Substitutions in a minibinder against a bacterial ribbon-helix-helix protein

A phenylalanine, accompanied by methionine and isoleucine, gives a nonpolar character to an otherwise well-charged site on the target, a bacterial ribbon-helix-helix domain-containing protein. The binder is a helical minibinder of 94 residues.

Target sequence: MPYEQRSLRLDGQRRCLRLEPEFWSMLERIARQEQQALPWLIDRIDRHRQTGQGTGSALRCFVIRYFADRATGQQANRHHKDIV

Starting binder sequence: MKLEELIERLKYIAEILNEFAKQLGEEKLIKKAKKFSEKIVEKIAETKDKEKIIKYAKEAYEIAKEIYKEIPESQEELRWALTGEIKRLESILN

In silico complex, binder last:
Amino acid sequence: MPYEQRSLRLDGQRRCLRLEPEFWSMLERIARQEQQALPWLIDRIDRHRQTGQGTGSALRCFVIRYFADRATGQQANRHHKDIV
Amino acid sequence: MKLEELIERLKYIAEILNEFAKQLGEEKLIKKAKKFSEKIVEKIAETKDKEKIIKYAKEAYEIAKEIYKEIPESQEELRWALTGEIKRLESILN
């Protein structure tokens, strides 16, 4: 399947999100690395999204930024939660 | 496949290409991805012609391949994510 849909509780409301399977997998990996539950990570990303930005867009952008930062070595202080 | 589904896929792909180009810092790719994204937002909702949507998908595919060339092989997660989008585009174009 090219897209995977999941139901989540965000900001006290049930939401249905459609993301590519790769992005779901990478979100799960980030949550594990940051020792956070996946719903909590997604809620945090959603709360910091830009005005007018959709939740799916915020999640995709966060994932790409997260792994781009990690690969470039700009994360010299990767022992703290300085993502989002 | 429904026309609405194709349109929605192209919107997601445009967002992804934009972010990849921004993270790579390649100004020519940033401009190309932004121009494509604006074209999608502005025009794709007006079309009911699957041939025109396939033309947009081909444009996205070419941009995605250009971006892929710029991703270092050491960035496996980014290459994996973009490979997924390229495969989705190939499915549309097939």
């Amino acid at each position: 399947m090219p897209y995977e849909q999941r139901s989540l509780r965000l900001d006290g409301q049930r939401r249905c999100l459609r993301l590519e399977p790769e992005f779901w997998s990478m979100l799960e990996r980030i949550a594990r690395q940051e020792q956070q539950a996946l719903p909590w990570l997604i809620d945090r990303i959603d709360r910091h999204r830009q005005t007018g930005q959709g939740t799916g867009s915020a999640l995709r952008c966060f994932v790409i930024r997260y792994f781009a930062d990690r690969a470039t070595g700009q994360q010299a202080n990767r022992h703290h939660k300085d993502i989002v | 496949m429904k026309l609405e589904e194709l349109i929605e896929r192209l919107k997601y792909i445009a967002e992804i290409l934009n972010e990849f180009a921004k993270q790579l810092g390649e100004e020519k790719l940033i401009k190309k991805a932004k121009k494509f994204s604006e074209k999608i937002v502005e025009k794709i909702a007006e079309t009911k012609d699957k041939e025109k949507i396939i033309k947009y998908a081909k444009e996205a595919y070419e941009i995605a391949k250009e971006i892929y060339k710029e991703i270092p092989e050491s960035q496996e997660e980014l290459r994996w994510a973009l490979t997924g989008e390229i495969k989705r585009l190939e499915s549309i174009l097939n």

That phenylalanine, target Phe23, meets both helix 1 and helix 4 of the binder. Helix 1 also reaches target Tyr3 and the stretch from Arg60 to Ala68, while helix 4 covers the stretch from Glu20 to Arg29. All structures and binding changes described here are computed predictions, not observations. Each step makes substitutions in the running best, which is initially the starting binder.

Step 1. Y12L replaces a helix 1 tyrosine that rests against target Tyr3 and Arg60. The predicted effect on binding is negligible, and the running best is unchanged. Leu12 touches target Ser57 and Arg60 but leaves Tyr3, which gains a hydrogen bond from binder Arg9. The aromatic ring appears dispensable.

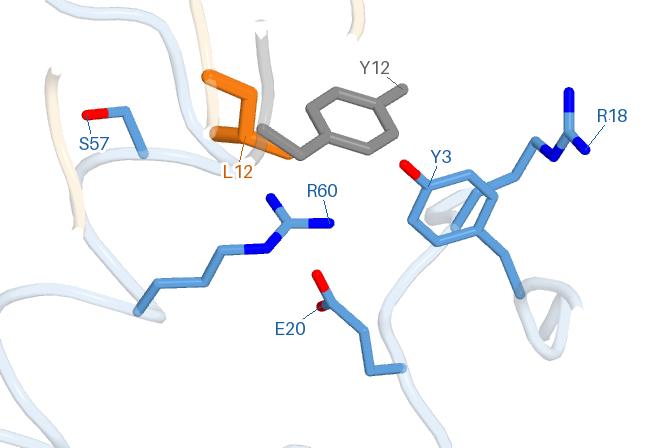
Y12L near target Tyr3, Ser57 and Arg60, with the old side chain in gray, the new one in orange and target residues in blue. Only one of the repeated predictions is pictured each time, with dashes for its possible hydrogen bonds; the description keeps to bonds found in a majority of the models.

Step 2. Y12N puts a small amide in place of the same tyrosine beside target Tyr3 and Arg60. The variant's affinity is estimated to be higher than that of the running best, and Y12N is carried forward. Asn12 stays against Arg60 and forms a hydrogen bond to Tyr3. Since leucine makes little difference here, that bond is a likelier explanation than smaller size alone.

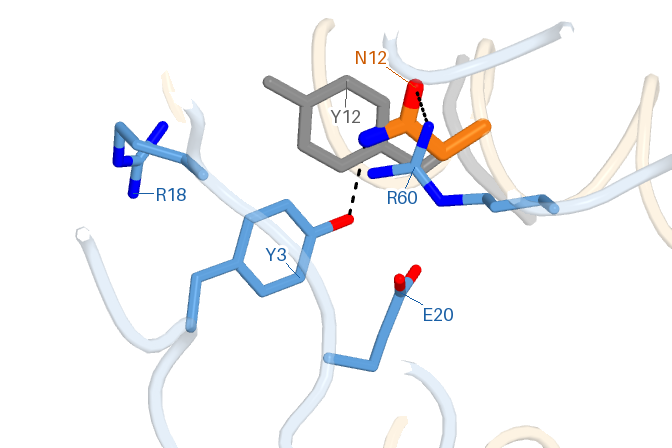
Y12N with target Tyr3, Glu20 and Arg60.

Step 3. W80F shrinks a helix 4 ring that lies over target Glu22, Ser25 and Met26. The model suggests that this leaves affinity about where it was, so Trp80 stays. Phe80 retains the Glu22 and Met26 contacts but loses Ser25, implying that the extra reach of tryptophan adds little.

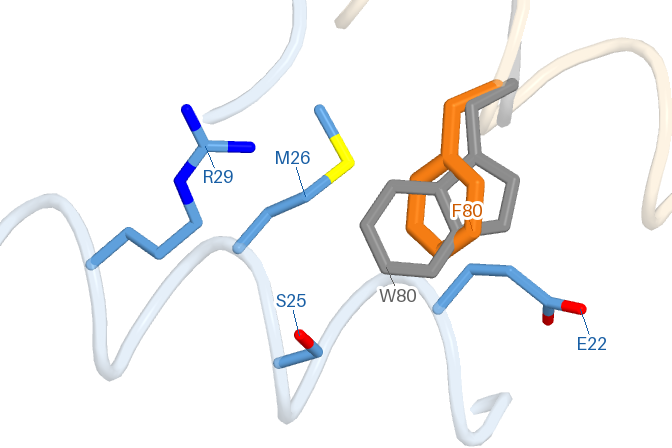
W80F with target Glu22, Ser25 and Met26.

Step 4. F20L and A81L change a helix 1 contact with target Ile64 and a helix 4 contact with target Phe23 and Met26. The pair is predicted to favor binding and joins the running best. Leu20 still meets Ile64, while Leu81 adds target Glu22 to the alanine's contacts. Binder Glu77 also settles against Met26. A closer nonpolar fit is plausible, but this step cannot divide the credit.

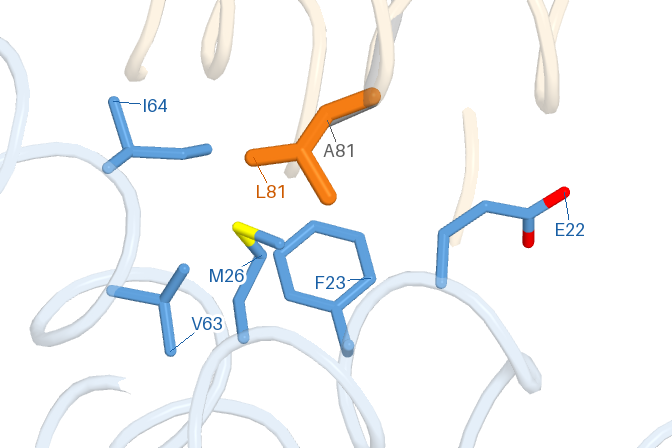
A81L with target Glu22, Phe23, Met26 and Ile64.

Step 5. E85H and R88W alter helix 4, where Glu85 sits near the like charge of target Glu20, and Arg88 touches target Met1 and Glu20 and forms a salt bridge with Glu22. Estimated affinity falls below that of the running best, and both are dropped. His85 contacts Met1 and Glu20, but Trp88 only grazes Met1. Losing the salt bridge may outweigh any relief of repulsion.

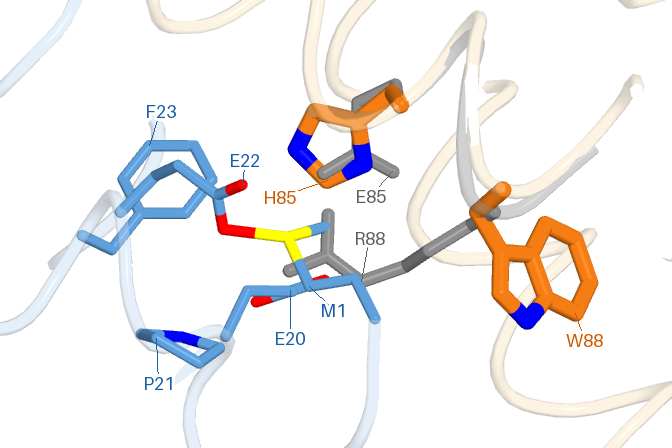
R88W and E85H with target Met1, Glu20 and Glu22.

Step 6. L81Y replaces the leucine lying against target Glu22, Phe23 and Met26. The model suggests that affinity ends up far lower than before, so Leu81 stays. Tyr81 keeps Glu22 and Phe23, but both it and binder Trp80 lose touch with Met26. A rigid ring with a polar tip probably fits this largely nonpolar patch poorly.

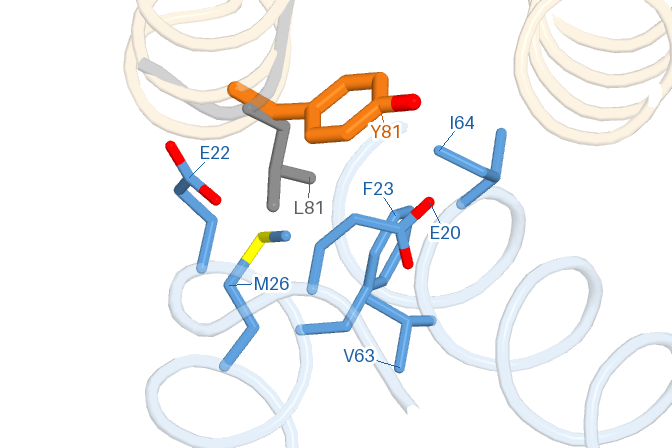
L81Y with target Glu22, Phe23 and Met26.

Step 7. E19K and R88Y replace two charged residues. Glu19 touches target Cys61 and Ile64 and pairs with Arg65, while Arg88 touches target Met1 and Glu20 and pairs with Glu22. The predicted effect is strongly unfavorable, and neither is kept. The binder shifts on the target: Lys19 meets Ala68 and bridges to Asp69, Tyr88 contacts only Met1, and binder Asn12 and Glu15 lose their hydrogen bonds to the target. The original salt bridges may help hold the binder in register.

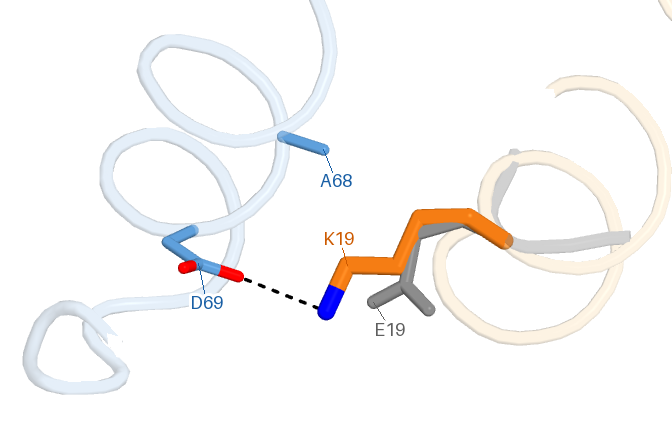
E19K with target Ala68 and Asp69, the old binder laid onto the new pose.

Step 8. I16D and Q23V alter helix 1, where Ile16 touches target Phe23 and Arg60, and Gln23 touches target Arg65 and Ala68. The variant's affinity is estimated to be close to that of the running best, which stands. Asp16 forms a salt bridge with Arg60, but leaves Phe23 and lies near the like charge of target Glu20. Both new residues reach target Ile64. Gains and losses may cancel.

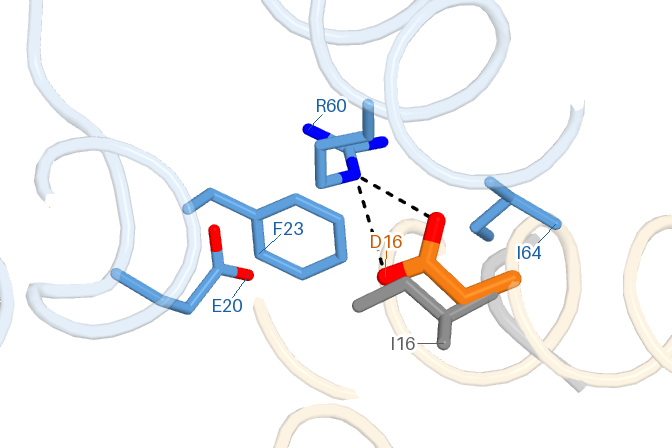
I16D with target Glu20, Phe23, Arg60 and Ile64.

Step 9. Q23V, I44V and E85A change the glutamine beside target Arg65 and Ala68, a helix 2 residue with no lasting target contact, and the glutamate near target Glu20. The model suggests that they leave affinity higher than before, and all three are carried forward. Val23 adds target Ile64, Val44 stays off the interface, and Ala85 just brushes target Glu22. Added nonpolar contact and reduced charge repulsion are both plausible causes, though neither is isolated.

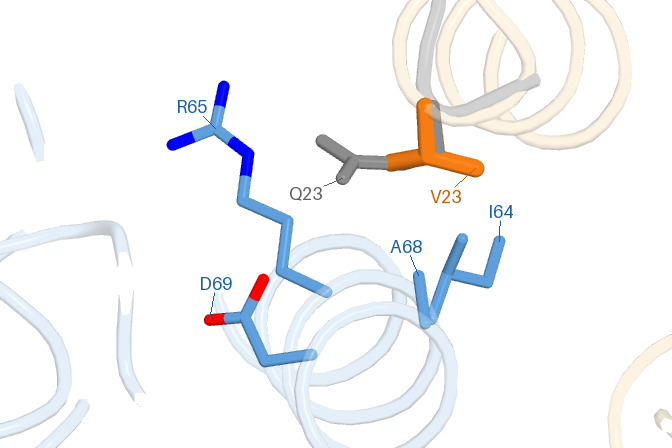
Q23V with target Ile64, Arg65 and Ala68.

Step 10. W80Y replaces a tryptophan that now contacts only target Glu22. Essentially no effect on binding is predicted, and Trp80 remains. Tyr80 reaches target Met26 as well, while binder Glu5 loses its salt bridge with target Arg18. Together with step 3, this suggests that the choice of aromatic ring matters little here.

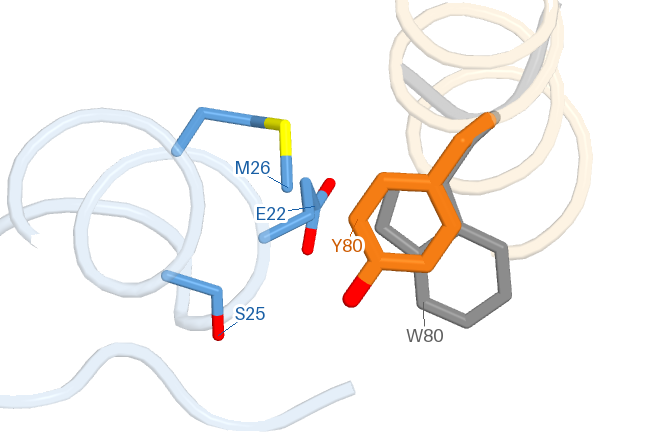
W80Y with target Glu22, Ser25 and Met26.

Step 11. E15R, V23T and G84Q come together. Glu15 has a hydrogen bond to target Ser57 and a salt bridge with Arg60, Val23 meets target Ile64, Arg65 and Ala68, and Gly84 scarcely reaches target Glu22. Estimated affinity is far below that of the running best, and the set is discarded. Arg15 turns to target Cys61 and Ile64, Thr23 retains only Ala68, and Gln84 leans on Glu22. Reversing the charge beside Arg60 and weakening the nonpolar contact at position 23 could both contribute.

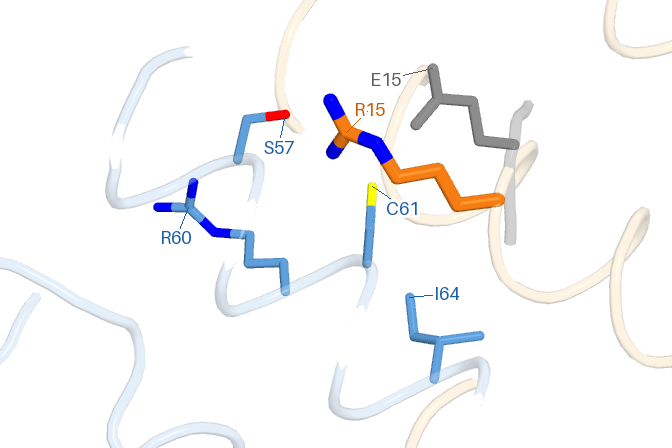
E15R with target Ser57, Arg60, Cys61 and Ile64, the old binder laid onto the new pose.

Step 12. E77D and R88L alter helix 4. Glu77 touches target Met26 and Phe67 and pairs with Arg29, while Arg88 meets target Met1 and Glu20 and pairs with Glu22. The model suggests lower affinity than before, so neither is adopted. Asp77 preserves the glutamate's contacts, whereas Leu88 has only a glancing contact with Met1. Position 88 is therefore the likelier source of the loss.

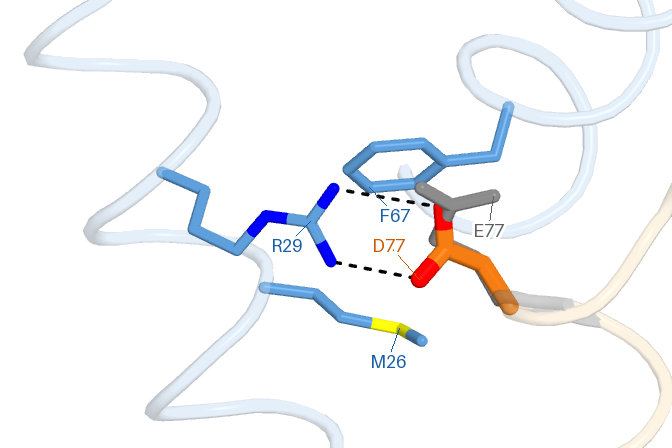
E77D with target Met26, Arg29 and Phe67.

Step 13. I16D and E19M replace the isoleucine against target Phe23 and Arg60 and the glutamate that lies along target Cys61 and Ile64 and pairs with Arg65. The predicted effect is unfavorable, and the running best stands. Asp16 behaves as in step 8, while Met19 keeps the glutamate's neighbors without the salt bridge. That missing bridge is a reasonable suspect, although a cost from Asp16 cannot be excluded.

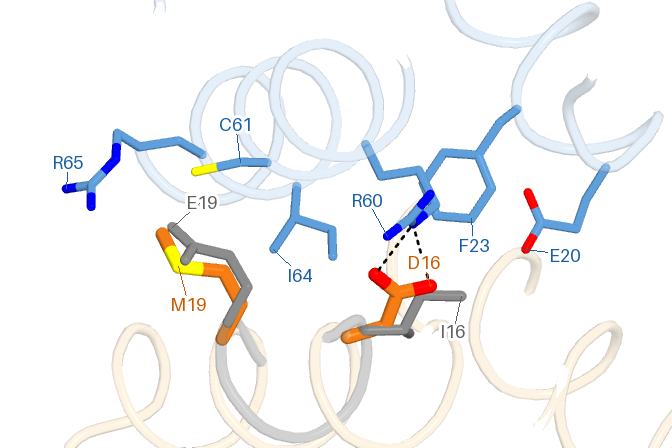
I16D and E19M with target Phe23, Arg60, Cys61, Ile64 and Arg65.

Step 14. I63L and L81A change a helix 3 residue with no persistent target contact and the leucine against target Glu22, Phe23 and Met26. The variant's affinity is estimated to be near that of the running best, which is retained. Leu63 stays off the interface, Ala81 touches only Phe23, and binder Trp80 gains contact with target Arg29. Alanine thus seems tolerated, which cautions against crediting step 4 to Leu81 alone.

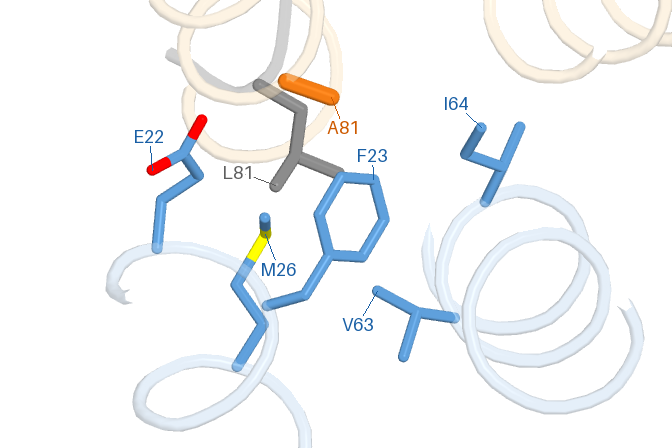
L81A with target Glu22, Phe23 and Met26.

Step 15. L81H replaces the same leucine beside target Glu22, Phe23 and Met26. The model suggests that this leaves affinity far lower than before, and Leu81 is kept. His81 touches target Phe23, Met26 and Val63, and binder Arg9 loses its hydrogen bond to the target Met1 backbone. These contacts hardly explain so large a drop. As with tyrosine, placing a polar ring in a nonpolar patch may be costly.

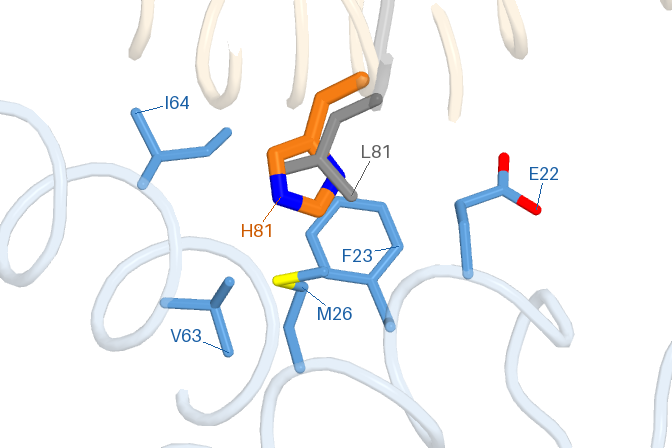
L81H with target Phe23, Met26 and Val63.

Step 16. E15D, Y56E and T83S shorten the glutamate that engages target Ser57 and Arg60 and change two residues without stable target contacts, in helices 3 and 4. No appreciable effect on binding is predicted, and none is carried forward. Asp15 keeps the Ser57 hydrogen bond but loses the Arg60 salt bridge, while Glu56 and Ser83 remain off the interface. That bridge appears dispensable in this setting.

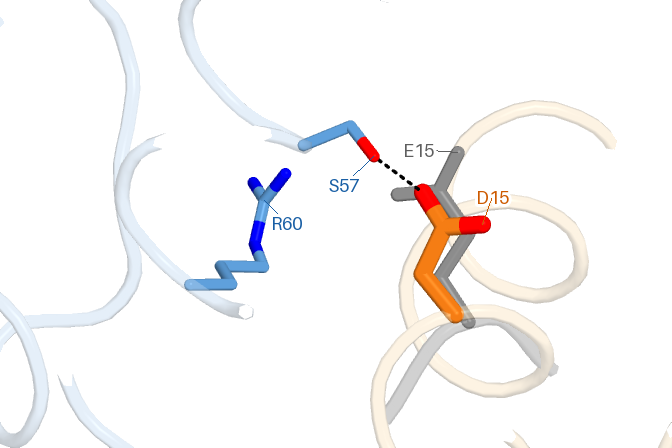
E15D with target Ser57 and Arg60.

The overall best is the design from step 9, which carries Y12N, F20L, Q23V, I44V, A81L and E85A. It is predicted to bind far better than the starting binder, and its interface is modelled with confidence.

Final binder sequence: MKLEELIERLKNIAEILNELAKVLGEEKLIKKAKKFSEKIVEKVAETKDKEKIIKYAKEAYEIAKEIYKEIPESQEELRWLLTGAIKRLESILN

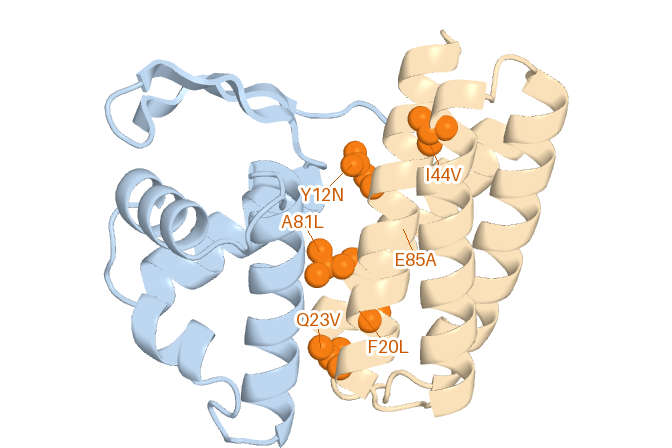
The final complex, with the target in pale blue, the binder in pale orange and side chains that differ from the start as orange spheres.

The predictions favor a binder whose helices 1 and 4 present aliphatic side chains to the target's nonpolar surface: Ile16 and Leu81 at target Phe23, and Leu20, Val23 and Leu78 at target Ile64. Binder position 81 accepts leucine or alanine, whereas tyrosine and histidine are strongly disfavored. Position 80 accepts tryptophan, phenylalanine or tyrosine about equally.

Around this center, the favored designs have an asparagine at 12 to hydrogen-bond with target Tyr3, an acidic residue at 15 for target Ser57, and a small neutral residue at 85 near the target's glutamates. They also pair binder Glu19, Glu77 and Arg88 with target Arg65, Arg29 and Glu22, respectively. The predictions argue against a positive charge at 15 and against replacing Glu19 or Arg88, although the evidence at these positions, as at 85, comes only from combined substitutions.